Researcher: The site mixes acidic side chains and a lysine with tyrosines and aliphatic residues, mostly on helices, so a binder has to accommodate both charge and nonpolar surface. The target is an HTH rpiR-type domain-containing protein from Lachnospiraceae.

Target sequence: MLLEKLQEHKNFTAHEKDVAEYILSHLDQISELSAGELAKASYTSKATVVRLSQKLGLNGFQDLKITLTAEINQKSGSINCLQTSR

The binder is a nanobody, starting from: QVQLQESGGGLVQPGGSLRLSCAASGDISNVLNMGWYRQAPGHQRELVAVKYSSGNTKYTESVKGRFTISRDNARKMVYLQMNSLKPEDTAVYYCNALILGPSGGGRRLHEYWGQGTQVTVSS

Numbering runs sequentially along each chain. How does the binder sit?

Modeller: The structures and binding effects here are all computed predictions, not experimental findings. The binder's N33 in CDR1, framework L47, and V50, Y52 and K58 in CDR2 gather around target Y43, while CDR3 lies along target E32, E37 and K40. Each variant is compared with the parent, meaning the best design so far.

Researcher: How does predicted affinity change with E111N?

Modeller: It falls sharply. Binder E111, in CDR3, rests against target K40 and forms a salt bridge with it. Asparagine is shorter and neutral, and the variant cannot be placed reliably on the target. Losing the charge pair is a likely cause. The starting design remains the parent.

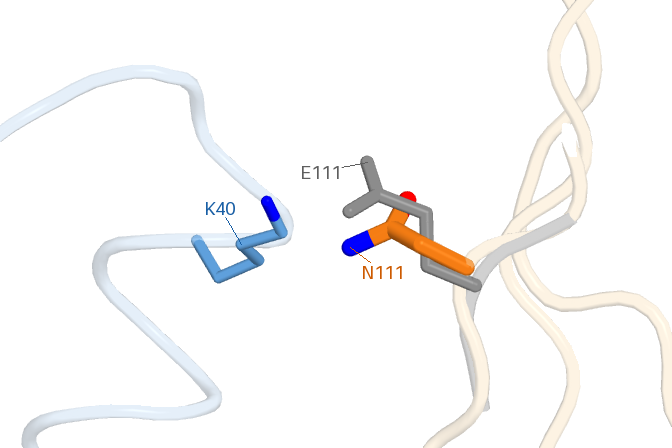
E111N is overlaid on the parent's pose near target K40, with the old side chain gray, the new one orange and the target blue. Only one of the repeated predictions is pictured each time, with dashes for its possible hydrogen bonds; the text counts only contacts that most of the models share.

Researcher: Is binding preserved, improved or reduced after V31A?

Modeller: Improved, in the prediction, and this becomes the parent. Neither valine nor alanine at this CDR1 position keeps a steady contact with the target, so the contacts do not explain the gain.

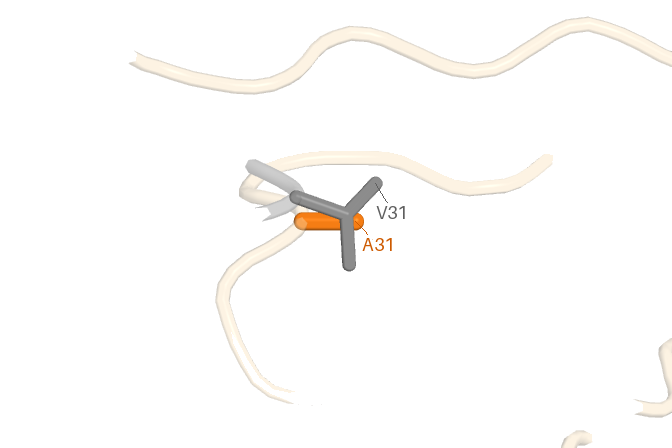
V31A is shown with no target residue close enough to draw.

Researcher: Would S53M/G101E be a stronger or weaker candidate?

Modeller: Stronger, by prediction, and both swaps carry forward. In CDR2, S53 gives up a hydrogen bond to target H26, and methionine only grazes target H26 and Q29. Position 101 in CDR3 has no lasting contact before or after. Binder L32 gains packing against target L33, which may help, but neither swap can be credited alone.

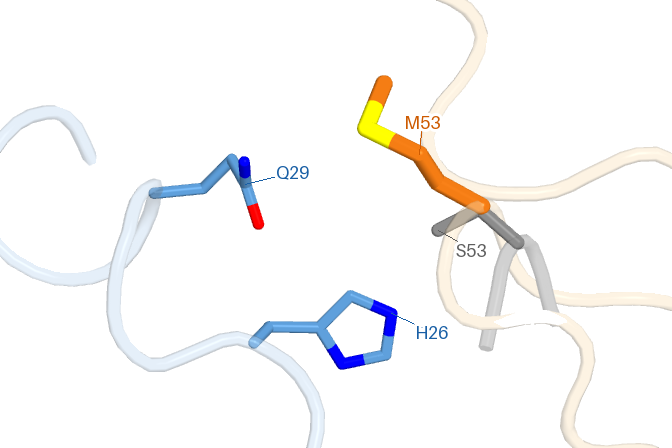
S53M is shown with target H26 and Q29.

Researcher: Any binding benefit from R107S?

Modeller: None; it is a large predicted liability, and the parent stays. R107 in CDR3 forms a salt bridge with target E32. Serine has neither the reach nor the charge for that, which probably explains why no dependable binding arrangement emerges.

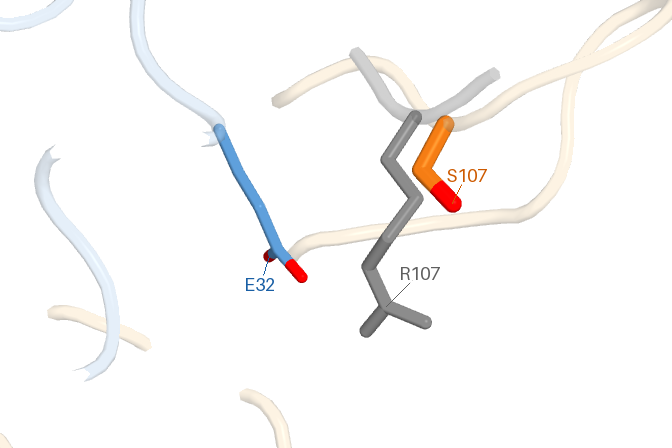
R107S is overlaid on the parent's pose near target E32.

Researcher: Is L32I a favourable change?

Modeller: No, it is predicted to be strongly unfavourable. L32 in CDR1 nestles against target Q29 and L33, whereas isoleucine only brushes target Y22, H26, Q29 and A41. A new hydrogen bond from binder N56 to target S25 does not compensate. Isoleucine is similarly hydrophobic but branches nearer the backbone, so shape seems to matter. Leucine stays.

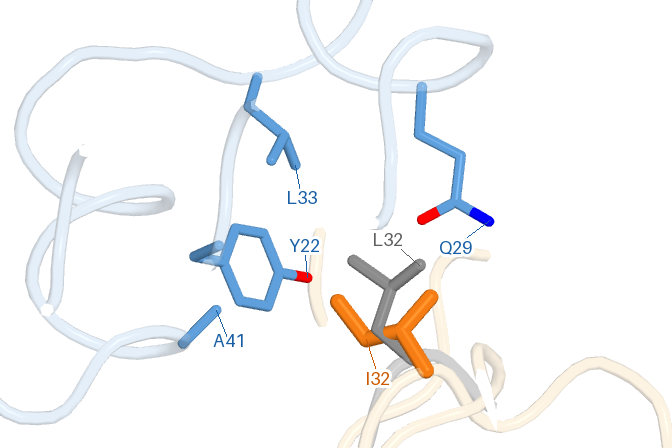
L32I is shown with target Y22, Q29, L33 and A41.

Researcher: What happens to predicted affinity with N33M?

Modeller: It drops steeply, and the swap is discarded. Binder N33 hydrogen bonds to target Y43 and the backbone of target A41. Methionine replaces that compact amide with a longer nonpolar chain, probably unable to satisfy those partners, and the binder's placement becomes uncertain.

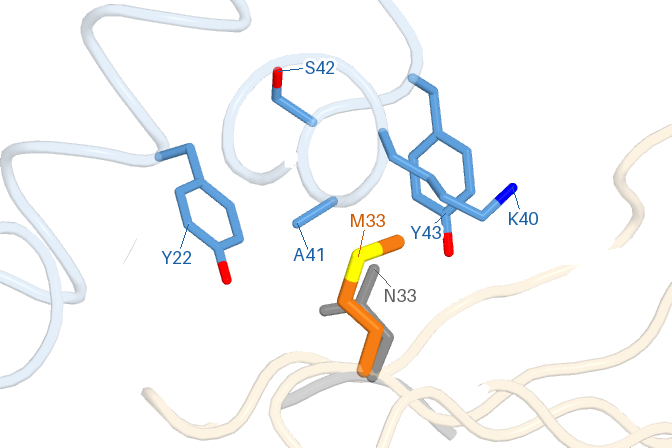
N33M is overlaid on the parent's pose among target Y22, K40, A41, S42 and Y43.

Researcher: Does E111I preserve, improve or reduce binding?

Modeller: It greatly reduces predicted binding, leaving no trustworthy pose. Isoleucine could in principle lie against the carbon chain of target K40, but it cannot replace the salt bridge. Together with E111N, this suggests that the negative charge matters. E111 is kept.

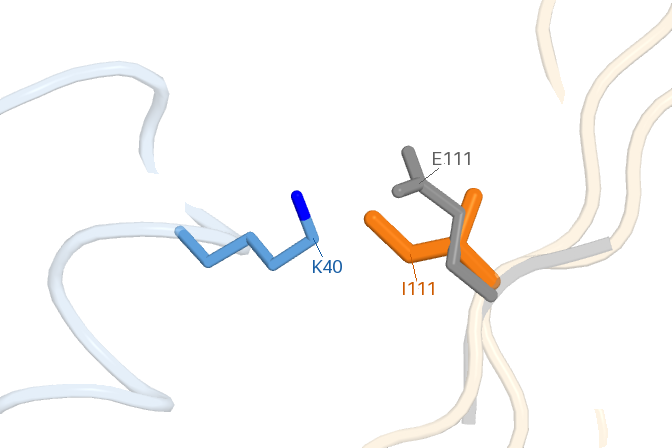
E111I is overlaid on the parent's pose near target K40.

Researcher: Is N33S a stronger or weaker candidate?

Modeller: Much weaker, as modelled, and its position on the target is unresolved. Serine is polar, but it may be too short to span target Y43 and the A41 backbone as asparagine does. Polarity alone appears insufficient, and N33 stays.

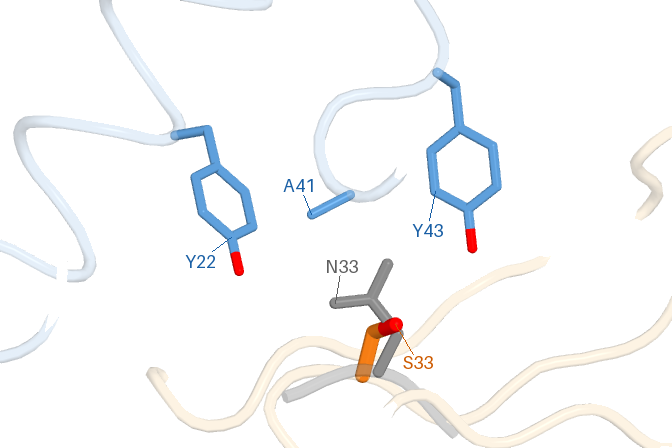
N33S is shown with target Y22, A41 and Y43.

Researcher: Does N30G bring any benefit?

Modeller: Yes, a predicted benefit, and it joins the parent. This CDR1 position makes no persistent target contact with either residue. Elsewhere, binder N33 gains a hydrogen bond to target Y22, and binder K58 regains packing against target Y43. Glycine allows more backbone conformations, so it may let the loop settle better.

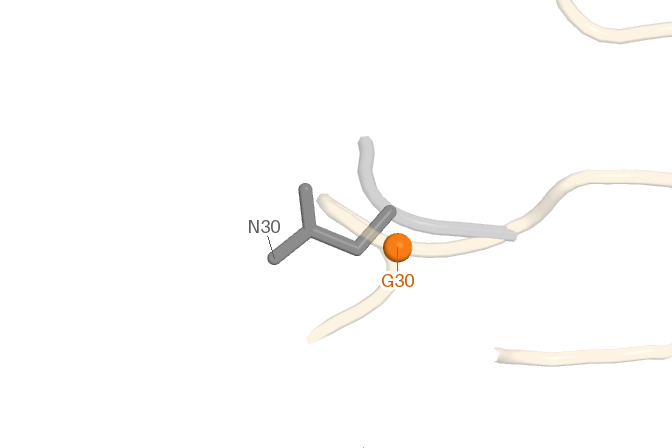
N30G is shown with no target residue near enough to draw.

Researcher: Is L32P/R107H favourable for binding?

Modeller: No, the prediction is heavily unfavourable, with no reliable pose, so the parent stands. Binder L32 had packed against target Q29 and L33, and R107 had paired with target E32. Proline constrains the backbone, while histidine is shorter than arginine and mostly neutral. Either could do harm, and this variant cannot separate them.

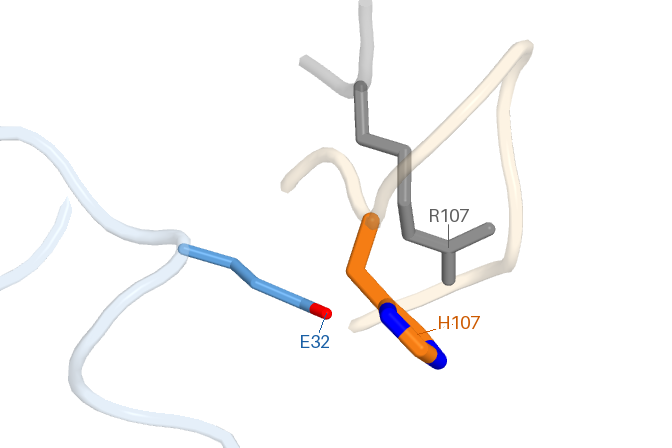
The R107H swap of this pair is shown with target E32.

Researcher: How does predicted affinity respond to Y52L/S54R?

Modeller: It falls, and neither CDR2 swap is kept. Y52 lies against target Y22, H26 and Y43; leucine keeps Y22 and H26 but loses Y43. Position 54 trades packing against target S25 for a salt bridge with target D28. Meanwhile, binder L32 loses its packing with target Q29 and L33, and binder L100 with target E32. Those losses may outweigh the new charge pair, though neither swap can be singled out.

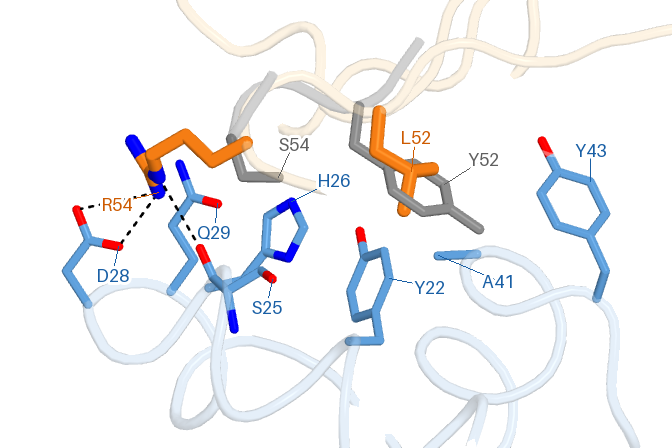
Y52L/S54R is shown with target Y22, S25, H26, D28, Q29, A41 and Y43.

Researcher: With K58Y, is binding preserved, improved or reduced?

Modeller: Greatly reduced, according to the prediction. K58 in CDR2 forms a salt bridge with target D18 and leans against target Y43, while tyrosine holds no stable contact. Lysine seems to suit this spot because it has a charged tip for the acid and a flexible carbon chain for the ring. It stays.

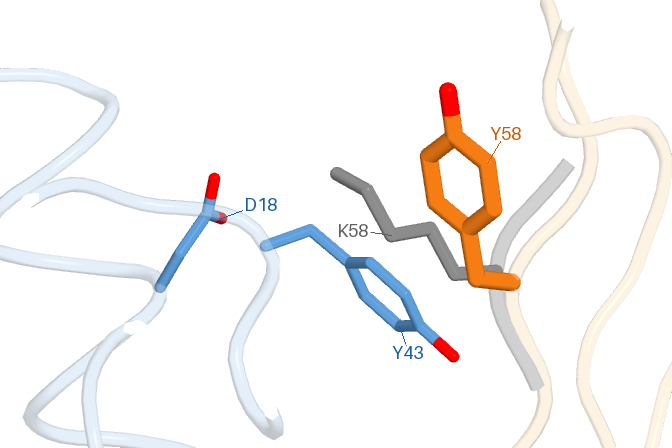
K58Y is shown with target D18 and Y43.

Researcher: Would L98I make a stronger or weaker binder?

Modeller: A weaker one is expected, so the parent keeps leucine. L98 in CDR3 fits against target K40 and A41; isoleucine only skims those residues and target Y43. Binder L109 gains contact with target L33, but that apparently does not offset the looser fit.

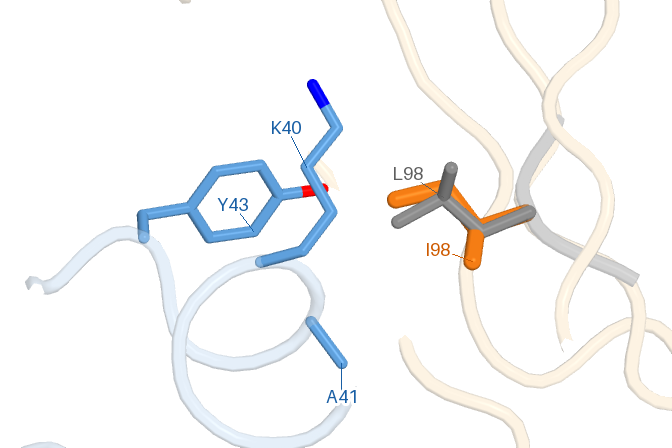
L98I is shown with target K40, A41 and Y43.

Researcher: Any benefit from R107H on its own?

Modeller: None; predicted binding is far worse, and arginine stays. Histidine still touches target E32 and hydrogen bonds to it, but the salt bridge is gone. With the serine result, that points to a need for positive charge and reach. This swap is enough for a large loss without L32P, whose own effect remains unknown.

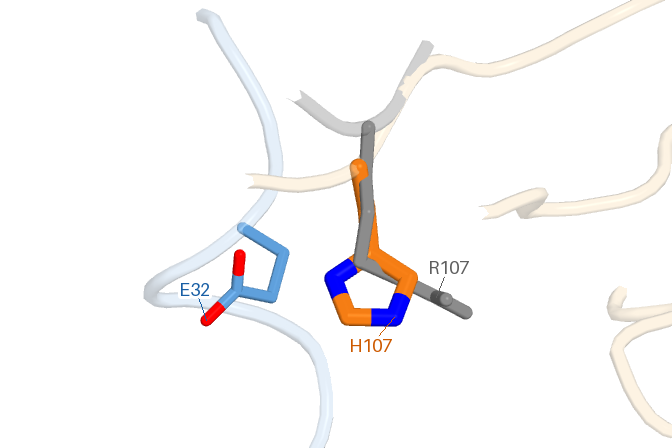
R107H is shown with target E32.

Researcher: Does L98S count as a favourable swap?

Modeller: No, it is computed to be very unfavourable and is dropped. Small, polar serine removes most of the nonpolar surface that met target K40 and A41, and no convincing pose remains. The milder loss with isoleucine suggests that hydrophobic bulk matters here, with shape refining the fit.

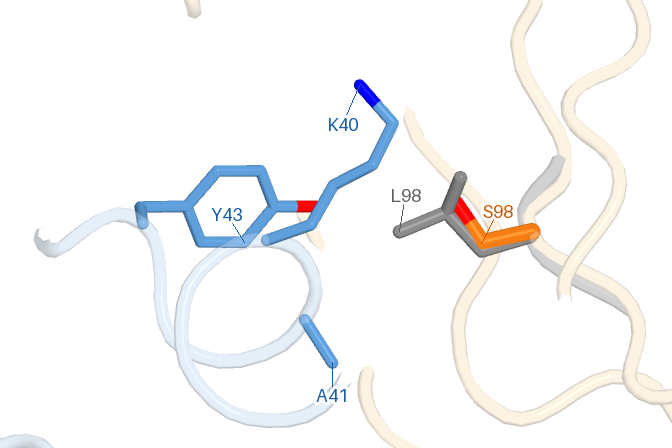
L98S is overlaid on the parent's pose near target K40, A41 and Y43.

Researcher: What does Y52D do to predicted affinity?

Modeller: It holds about steady, and the parent is unchanged. Aspartate keeps contact with target H26 but loses target Y22 and Y43. Nearby, binder M53 settles against target Q29, binder S54 exchanges packing against target S25 for a hydrogen bond to its backbone, and binder N56 also hydrogen bonds to S25. These adjustments may make up for the missing ring.

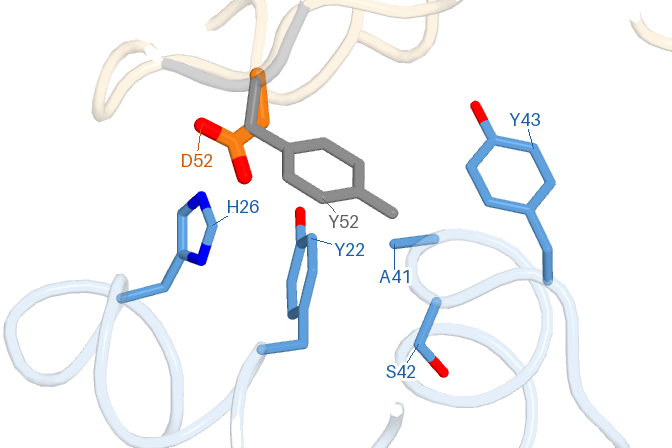
Y52D is shown with target Y22, H26, A41, S42 and Y43.

Researcher: Is binding preserved, improved or reduced following A31V/M53S?

Modeller: Roughly preserved, as modelled, so the parent retains A31 and M53. Both swaps restore starting residues. Position 31 still has no steady contact, and S53 recovers its hydrogen bond to target H26. Binder L109 gains packing with target K40, while binder L32 loses target L33 and binder N33 loses its bond to target Y22. With G30 and E101 present, A31 and M53 seem dispensable as a pair, although each arrived in an improved variant.

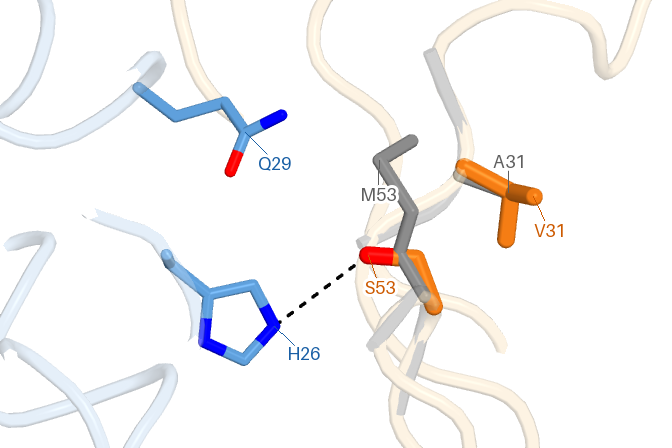
A31V/M53S is shown with target H26 and Q29.

Researcher: Would N33D be a stronger or weaker candidate?

Modeller: Far weaker, the prediction says, and it is not kept. N33 hydrogen bonds to target Y22, Y43 and the A41 backbone. Aspartate instead bonds to target Y22 and H26 and rests against Y22. Binder V50 and Y52 lose target Y43, and binder L98 loses target K40. New contacts from binder L32, Y37 and Y52 to target H26, Y43 and S25, respectively, do not rescue it. Aspartate has asparagine's size but adds charge and lacks its hydrogen bond donor, which may drive the rearrangement.

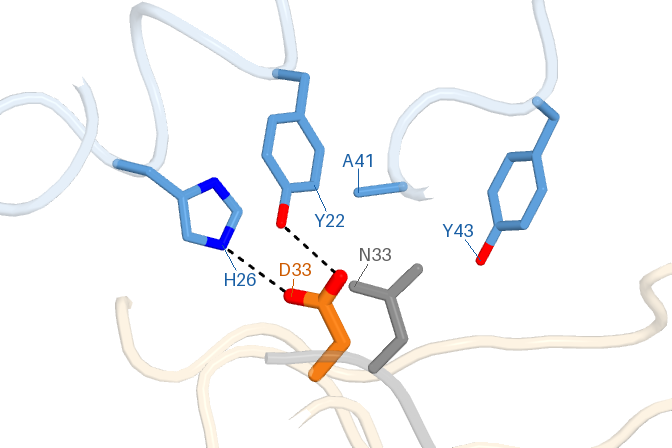
N33D is shown with target Y22, H26, A41 and Y43.

Researcher: Which design comes out best overall?

Modeller: The one carrying N30G/V31A/S53M/G101E. Its predicted binding is far better than that of the start, and its interface is modelled with confidence.

Its sequence is: QVQLQESGGGLVQPGGSLRLSCAASGDISGALNMGWYRQAPGHQRELVAVKYMSGNTKYTESVKGRFTISRDNARKMVYLQMNSLKPEDTAVYYCNALILEPSGGGRRLHEYWGQGTQVTVSS

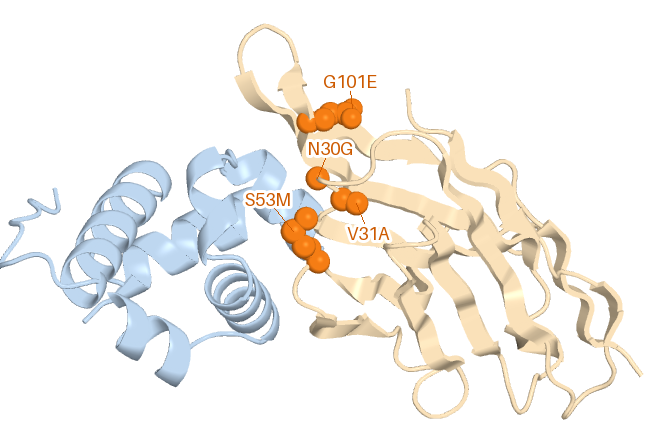
The final complex is shown with the target pale blue, the binder pale orange and the side chains that differ from the start as orange spheres.

Researcher: What does this target want from a binder?

Modeller: The predictions favour complementary charges with enough reach: binder K58 for target D18, R107 for target E32, and E111 for target K40. They favour asparagine at binder position 33, linking target Y22, Y43 and the A41 backbone. They also favour leucine at binder position 32, against target Q29 and L33, and at 98, against target K40 and A41. Binder L47, V50, L100 and L109 add packing, though no swap tests them.

The predicted gains come from positions with little or no direct contact in the final design, including smaller residues at binder 30 and 31, and may depend on the surrounding sequence. Binder position 52 tolerates aspartate, although Y52L/S54R fares worse despite a new salt bridge. The predictions argue against neutralising the established charge pairs, replacing the N33 amide, or assuming that isoleucine can stand in for a well-fitted leucine.